Interviewer: What surface does this 72-residue minibinder cover? Its target is a YfiR family protein from an unclassified Rhizobacter, possibly just one domain.

Target sequence: MNRSTLPVLRPPSRRLAALACAAACAWVPAARADDAEQKATLVFNLLLFIDWPTDVLPPQAPSLALCIDRASPLRPAVQALDGRIVRHWRLDVRDLASAGSWSACHAVLLDSPSNAPERPPVGTLLIADGDAAPSVQAAVVLHRTGERVVFDIDLATVRQSRLQVSSKLLRVAHRVSE

Starting binder: MSEEERAREKALYSGLYYLLDLAQPGGDSPATRAKAREVAEKLSRFDDPESKRLYRELKEMLEELERRAAAA

Computed backbone of the complex, before any changes:
Amino acid sequence: MNRSTLPVLRPPSRRLAALACAAACAWVPAARADDAEQKATLVFNLLLFIDWPTDVLPPQAPSLALCIDRASPLRPAVQALDGRIVRHWRLDVRDLASAGSWSACHAVLLDSPSNAPERPPVGTLLIADGDAAPSVQAAVVLHRTGERVVFDIDLATVRQSRLQVSSKLLRVAHRVSE
Amino acid sequence: MSEEERAREKALYSGLYYLLDLAQPGGDSPATRAKAREVAEKLSRFDDPESKRLYRELKEMLEELERRAAAA
């Protein structure tokens, strides 16, 4: 992450230059083996590579809805994504139960097998984690390898959901299945 | 977990996210490419299949981006 700013309007004085450099110090916590933060970060990045049908997510829509259970252990980390920009949509993190229907969600992060649909609704990216993974047919499955979280993609499920995935994301996936 | 195994896991983690950064629209920059080359070098020291695959993907992405920059 780069940020700042710029530049130099004029050469800094010897006092101000020191202060400016100090403000750029990186507080990049490698999460303390925090699965939830790694998973939330990975989910956010995945969304950048998904194409939804325009009747489901028009270019002019105000937001992209990411739904997750209120009780999910991932909720605090995923909630931190709320309001960030995905391409040109604002990410709207919503309670899955309050959505009323999974079709109101453009993405669902599921970590419990309860109430999973037989298959995802058209236009919804189902991402499964933890205990949900064996119980559902998800487009994306998160899992650990060593100290890292990785993801698998099931292209048959992506097609059934009428979604498209950038070939660039497929090159990064741990496993791609048909 | 040994020091070498921890270094491998860190390189794999960084490599994944630099590859994602380079792949997204507007994510390519000389600074990001430089970081990706540094991580690729770290990955090249490991012989396991996952490190070799990620090394190859980073190198291929970097070569593709350099070809596009030269053609512009």
């Amino acid at each position: 992450m780069n940020r700042s700013t710029l530049p130099v309007l004029r050469p800094p004085s010897r006092r101000l230059a020191a202060l400016a450099c100090a403000a750029a110090c990186a507080w990049v916590p490698a999460a303390r083996a925090d699965d939830a933060e790694q998973k939330a970060t990975l989910v956010f990045n995945l969304l950048l590579f998904i194409d939804w049908p325009t009747d489901v997510l028009p270019p002019q829509a105000p937001s992209l809805a990411l739904c997750i259970d209120r009780a999910s252990p991932l909720r605090p980390a995923v909630q931190a994504l709320d309001g960030r920009i995905v391409r040109h949509w604002r990410l709207d993190v919503r309670d899955l139960a309050s959505a009323g229907s999974w079709s109101a969600c453009h993405a669902v992060l599921l970590d419990s097998p309860s109430n999973a649909p037989e298959r995802p609704p058209v236009g919804t990216l189902l991402i499964a984690d933890g205990d949900a993974a064996p119980s559902v047919q998800a487009a994306v499955v998160l899992h650990r390898t060593g100290e890292r979280v990785v993801f698998d993609i099931d292209l048959a499920t992506v097609r059934q959901s009428r979604l498209q995935v950038s070939s660039k994301l497929l090159r990064v996936a741990h496993r791609v299945s048909e | 977990m040994s020091e070498e195994e921890r270094a491998r896991e860190k390189a794999l983690y960084s490599g994944l996210y630099y590859l994602l950064d380079l792949a997204q629209p507007g994510g390519d920059s000389p600074a990001t490419r430089a970081k990706a080359r540094e991580v690729a070098e770290k990955l090249s020291r490991f012989d396991d299949p996952e490190s070799k695959r990620l090394y190859r993907e980073l190198k291929e992405m970097l070569e593709e981006l350099e070809r596009r920059a030269a053609a512009a």

Designer: It covers a largely helical patch with charged edges. Binder helix 1 lies against the target's hydrophobic Phe49 and Val172, while glutamates from helices 1 and 3 meet the target's Arg148 and Arg171. All structures and outcomes here are computed, not measured. Each mutant is built from, and compared with, the incumbent, the best design so far.

Interviewer: Are the binder mutations Tyr13 to Phe and Ser14 to Tyr, together, worth keeping?

Designer: No, predicted binding declines. In helix 1, Tyr13 rests against target Gln38 and Arg148, while Ser14 has no steady partner. The mutant loses a hydroxyl at 13, gains a bulky ring at 14, and cannot be placed reliably on the target. Either change could be responsible.

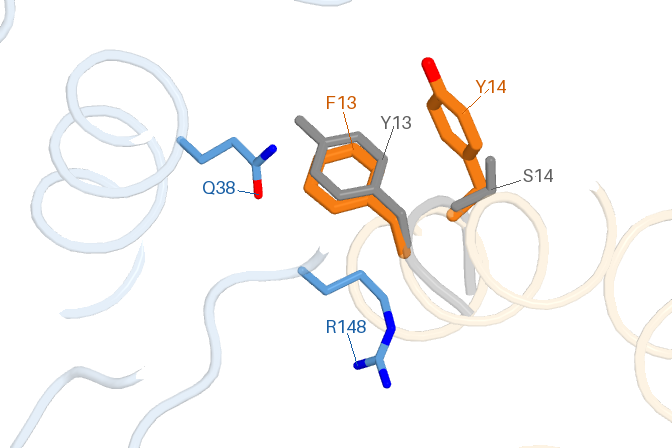
Tyr13 to Phe and Ser14 to Tyr are overlaid on the earlier pose, with old side chains gray, new ones orange, and target Gln38 and Arg148 blue. Here and below, any dashes link polar atoms that lie close in one sampled model; a bond that most other predictions lack is treated as absent in the text.

Interviewer: What's the verdict on Glu9 to Asp?

Designer: Unfavorable: weaker predicted binding. Glu9, in helix 1, hydrogen-bonds to the backbone of target Glu147 and forms a salt bridge with target Arg148. Aspartate keeps the charge with one less carbon, yet its binding mode is uncertain, suggesting that geometry matters too.

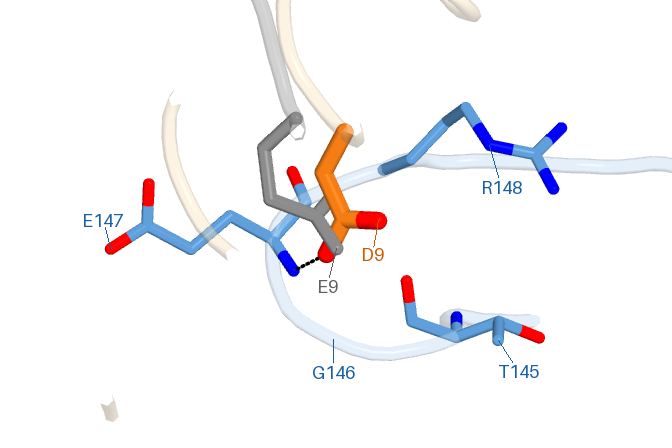
Glu9 to Asp is shown beside target Glu147 and Arg148.

Interviewer: With Tyr17 to Lys and Leu19 to Met, does the binder hold on more firmly?

Designer: No, less firmly in the predictions. These helix 1 residues originally touch target Thr41 and Val172, respectively, and the mutant has no dependable placement. A charge replacing a ring, or a flexible chain replacing a branched one, may loosen the packing.

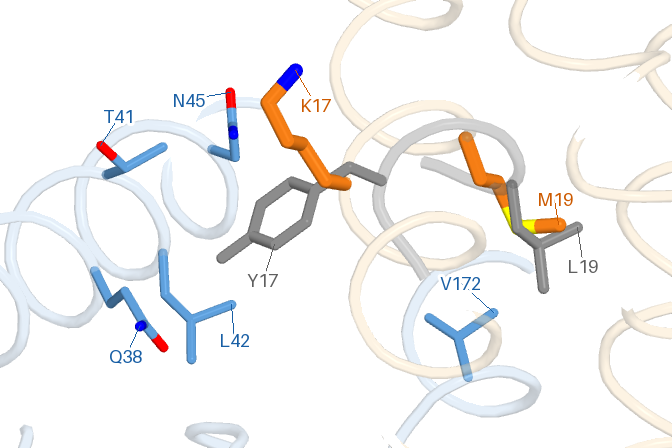
Tyr17 to Lys and Leu19 to Met appear with target Thr41, Leu42 and Val172.

Interviewer: Characterise the outcome of Tyr17 to Met.

Designer: Essentially unchanged predicted binding, so the incumbent stays. Where tyrosine sits against target Thr41, methionine only grazes target Thr41, Leu42 and Asn45. The binder shifts, and its Glu60 loses a salt bridge to target Arg171. The contacts don't explain why this costs so little.

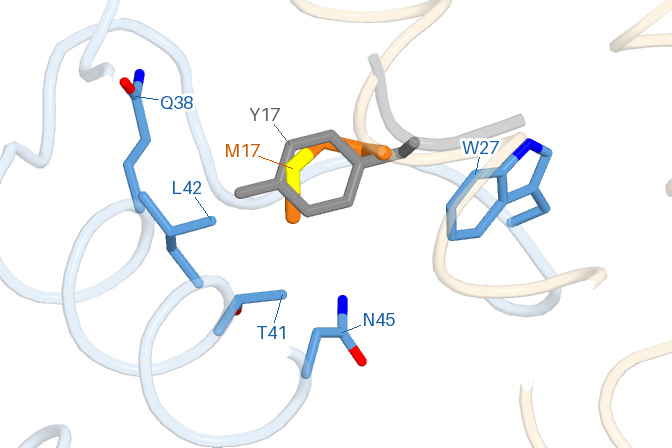
Tyr17 to Met is shown with target Thr41, Leu42 and Asn45.

Interviewer: Would Ala36 to Val strengthen or weaken the binder's grip on the target?

Designer: Weaken it, as modelled. Ala36, in helix 2, has no steady target contact, yet the mutant's position becomes uncertain. Valine's branching suits helices less well, but the contacts offer no explanation.

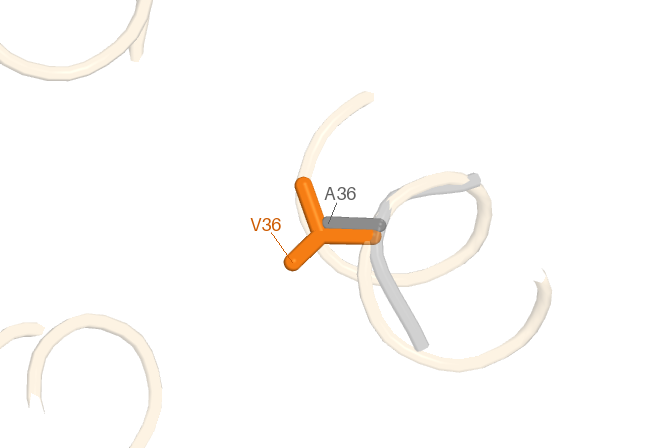
Ala36 to Val is overlaid on the earlier pose, with no target residue close enough to draw.

Interviewer: Is Leu19 to Ala with Ala23 to Gly worth adopting?

Designer: No, computed binding declines. In helix 1, Leu19 covers target Val172, and Ala23 meets target Phe49 and Lys168. No convincing complex emerges after trimming both. Lost hydrophobic surface could be the reason, as could glycine's tendency to loosen a helix.

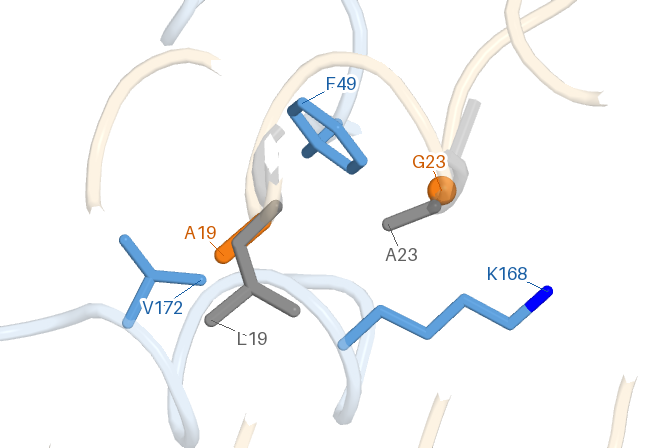
Leu19 to Ala and Ala23 to Gly are overlaid on the earlier pose near target Phe49, Lys168 and Val172.

Interviewer: What's the verdict on Arg53 to Leu?

Designer: Unfavorable: binding is expected to weaken. Arg53, in helix 3, hydrogen-bonds to the backbone of target Arg171. Leucine's side chain cannot do that, which may be why the mutant finds no clear seat.

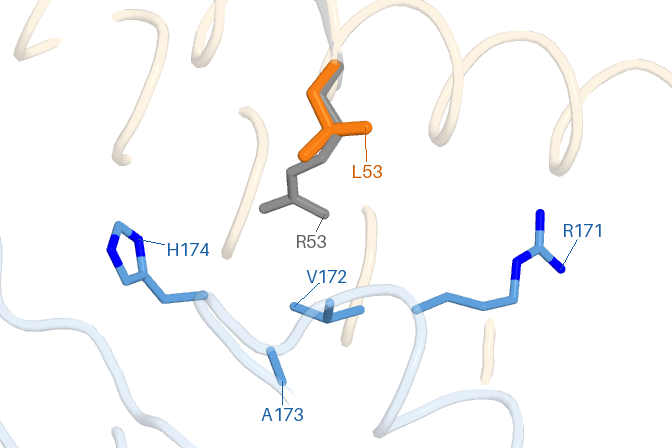
Arg53 to Leu is overlaid on the earlier pose beside target Arg171 and Ala173.

Interviewer: Does Arg53 to Glu give a firmer hold?

Designer: No, a looser predicted hold, again with uncertain placement. Glutamate is polar but, like leucine, cannot donate arginine's hydrogen bond to a backbone carbonyl. Both results suggest that this position needs a donor.

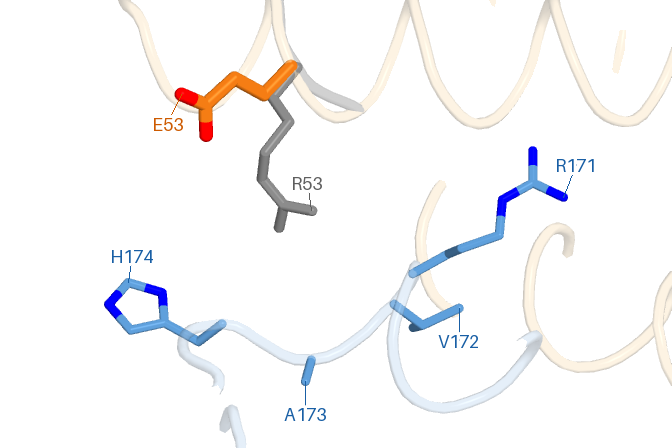
Arg53 to Glu is overlaid on the earlier pose beside target Arg171 and Ala173.

Interviewer: How would you characterise Tyr13 to Thr with Leu20 to Ser?

Designer: Severely impaired predicted binding, with no trustworthy arrangement. Leu20, in helix 1, nestles against target Asn45, Phe49 and Val172, and Tyr13 against target Gln38 and Arg148. Small polar replacements probably leave these surfaces poorly covered, though their effects can't be separated.

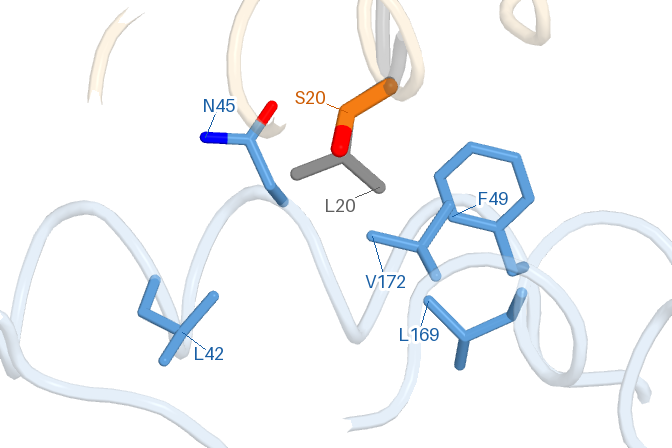
Leu20 to Ser is overlaid on the earlier pose among target Asn45, Phe49 and Val172.

Interviewer: Does the binder fare better or worse with Glu50 to Asp?

Designer: Far worse, by the computation. Glu50, in helix 3, forms a salt bridge with target Arg148. The shorter acid leaves the complex poorly defined, so the bridge may depend on glutamate's reach.

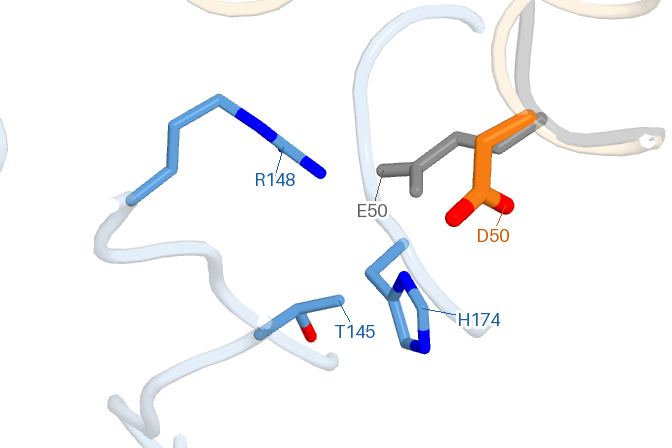
Glu50 to Asp is overlaid on the earlier pose near target Thr145, Arg148 and His174.

Interviewer: Is Met61 to Gln worth keeping?

Designer: No, predicted binding declines. Met61, in helix 3, only brushes target Arg171, yet the more polar glutamine leaves the binder's position in doubt. So light a contact hardly explains the loss.

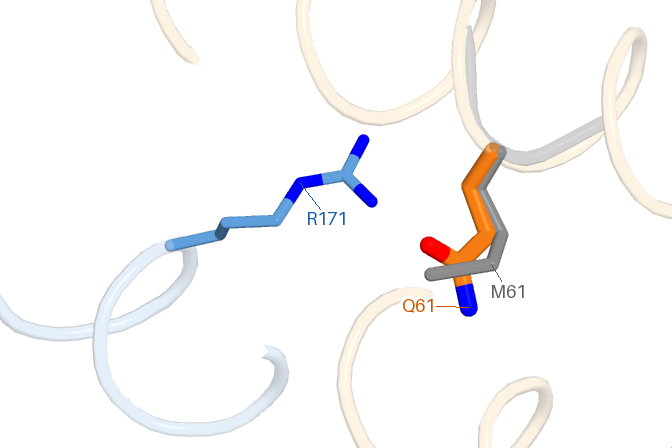
Met61 to Gln is overlaid on the earlier pose beside target Arg171.

Interviewer: What's the verdict on Gln24 to Ala?

Designer: Favorable: much stronger predicted binding, making this mutant the incumbent. Gln24, in the loop after helix 1, lies against target Leu48 and Phe49. Alanine keeps only the Phe49 contact, and the binder shifts. Removing a polar amide from this hydrophobic patch plausibly lets it settle better.

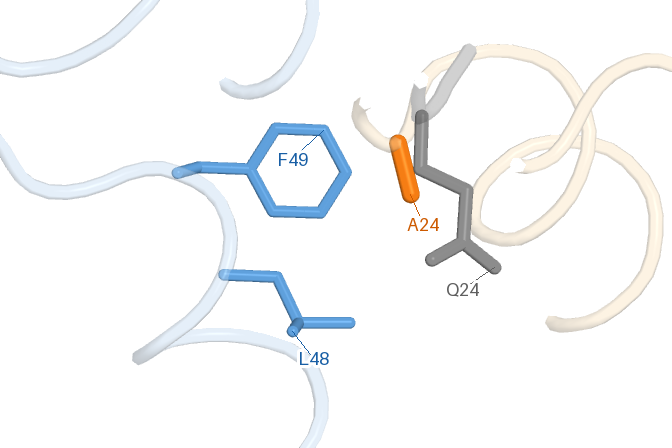
Gln24 to Ala is shown with target Leu48 and Phe49.

Interviewer: Do Glu9 to Asp and Glu50 to Asp together make it hold more firmly?

Designer: No, far less firmly, as modelled. Both glutamates pair with target Arg148, and Glu9 also bonds to the backbone of target Glu147. With both shortened, no reliable complex appears, again suggesting that charge alone is insufficient.

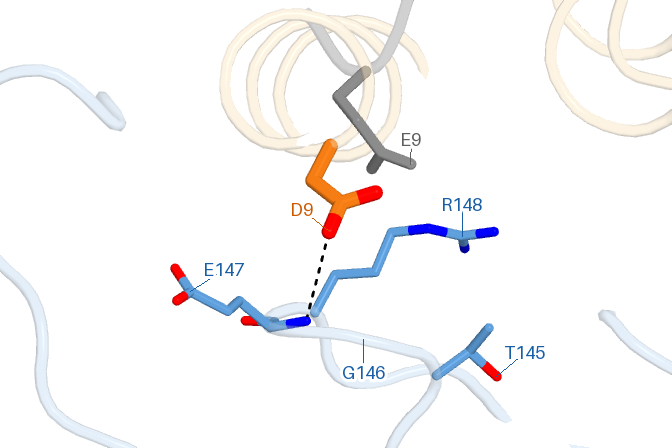
Glu9 to Asp, one of the paired mutations, appears with target Glu147 and Arg148.

Interviewer: Characterise Glu9 to Asp alone on this incumbent.

Designer: Greatly impaired predicted binding. Glutamate's contacts with target Glu147 and Arg148 give way to an uncertain placement, so this shortening is costly even with binder Glu50 intact.

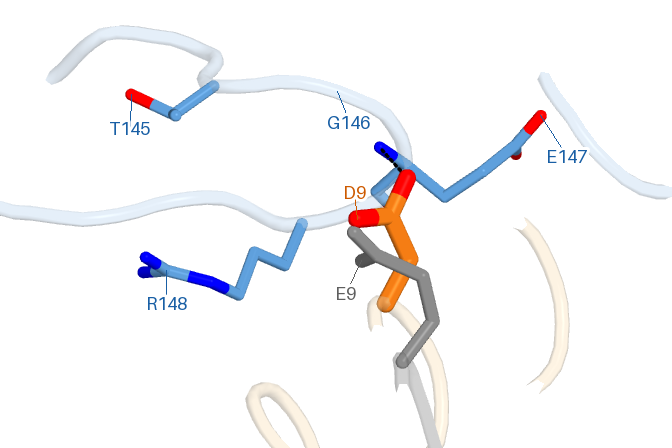
Glu9 to Asp is shown near target Thr145, Gly146, Glu147 and Arg148.

Interviewer: Would Glu3 to Pro help or hinder binding?

Designer: Neither, in the predictions, so it isn't carried forward. The binder shifts, but neither residue steadily touches the target. Proline is often tolerated at a helix's start, which may apply here in helix 1.

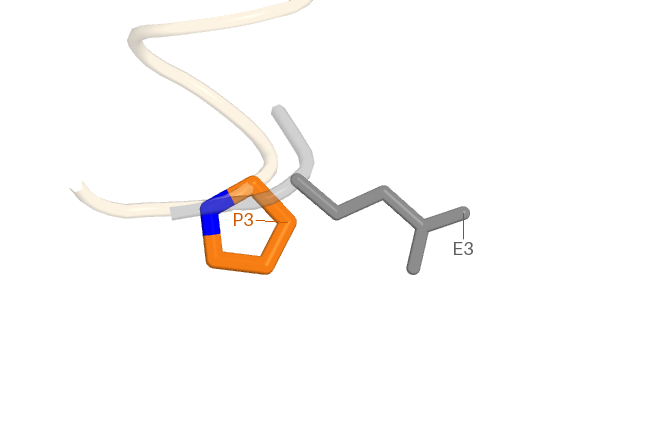
Glu3 to Pro is shown with no target residue close enough to draw.

Interviewer: Is Tyr17 to Met worth adopting with Ala24 present?

Designer: No, predicted binding falls sharply. Again the binder moves, trading tyrosine's packing against target Thr41 for glancing contacts with target Thr41, Leu42 and Asn45. The same mutation is neutral in the starting design, so the ring's value seems to depend on the background.

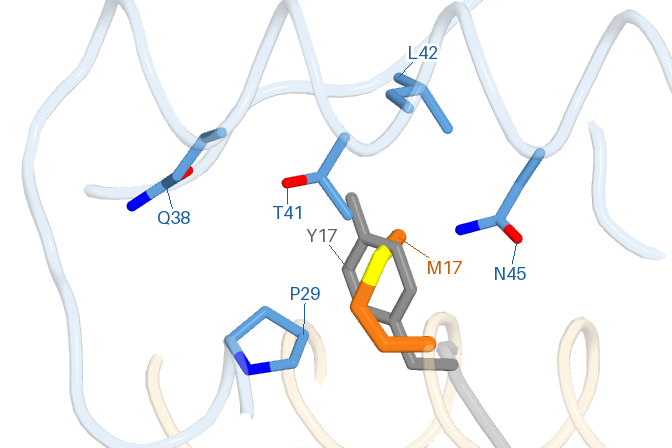
Tyr17 to Met appears beside target Thr41, Leu42 and Asn45.

Interviewer: What's the verdict on Ala36 to Val with Arg68 to Glu?

Designer: Favorable: stronger predicted binding, and both mutations enter the incumbent. In helix 3, Arg68 puts a positive charge near target Lys168, whereas glutamate forms a salt bridge with it. Position 36 still has no steady target contact. Turning repulsion into attraction is a plausible explanation, but no mutant isolates Arg68 to Glu, so the gain belongs to the pair.

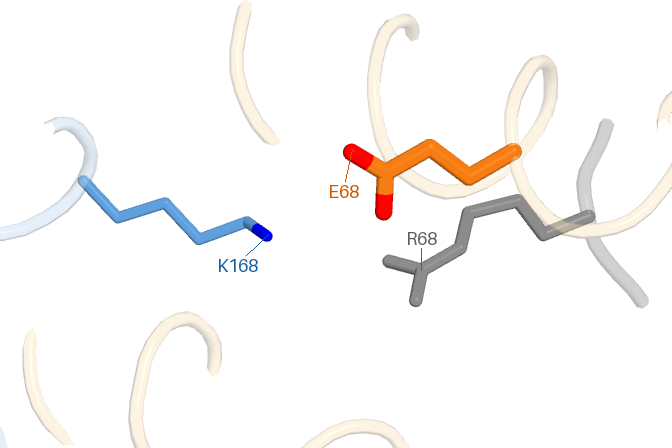
Arg68 to Glu is shown beside target Lys168.

Interviewer: Does adding Glu9 to Asp and Tyr17 to Met tighten the hold?

Designer: No, the modelled hold weakens. Here Asp9 keeps the bonds to target Glu147 and Arg148, and Met17, like tyrosine, meets target Thr41 and Leu42. Binder Met1 gains contact with target Gly146, and binder Arg6 a salt bridge to target Glu147. However, binder Tyr13 loses target Arg148, and binder Pro25 loses target Leu48. Aspartate can evidently reach its partners, but the pair may compromise packing elsewhere.

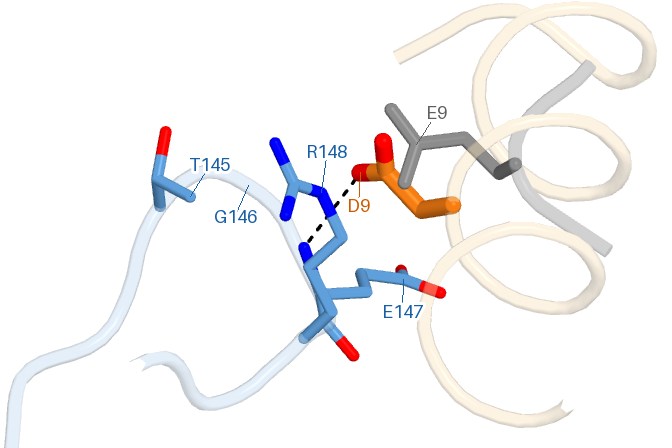
Glu9 to Asp is drawn with target Gly146, Glu147 and Arg148.

Interviewer: Which design comes out best?

Designer: The one carrying Gln24 to Ala, Ala36 to Val and Arg68 to Glu. Its interface is confidently modelled, and its predicted binding is far better than the starting design's.

Final binder: MSEEERAREKALYSGLYYLLDLAAPGGDSPATRAKVREVAEKLSRFDDPESKRLYRELKEMLEELEREAAAA

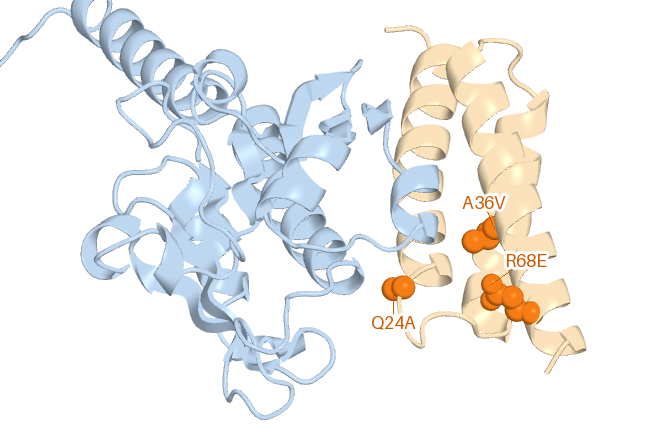
The whole final complex shows the target in pale blue, the binder in pale orange, and the changed side chains Ala24, Val36 and Glu68 as orange spheres.

Interviewer: So what does this target want from a binder?

Designer: The predictions favor a hydrophobic center: binder Leu19 and Leu20 on target Val172, and small, nonpolar Ala23 and Ala24 on target Phe49. Alongside, they favor binder Tyr13 against target Gln38 and Arg148, and Tyr17 against target Thr41 and Leu42. The evidence for positions 13, 19, 20 and 23 comes only from paired mutations.

Around that center, they favor glutamates facing the target's positive charges: binder positions 9 and 50 at Arg148, and 68 at Lys168. Those at 57, 60 and 64 pair with target Arg171, though no mutant tests them. The predictions also favor keeping binder Met61, which finally rests against target Lys168 and Arg171, and a hydrogen-bond donor at 53, where arginine ends up bonded to the backbone of target Ala173.

They argue against shortening the glutamates at 9 and 50, stripping down helix 1's packing side chains, or leaving glutamine at 24, and probably against placing a positive charge beside target Lys168.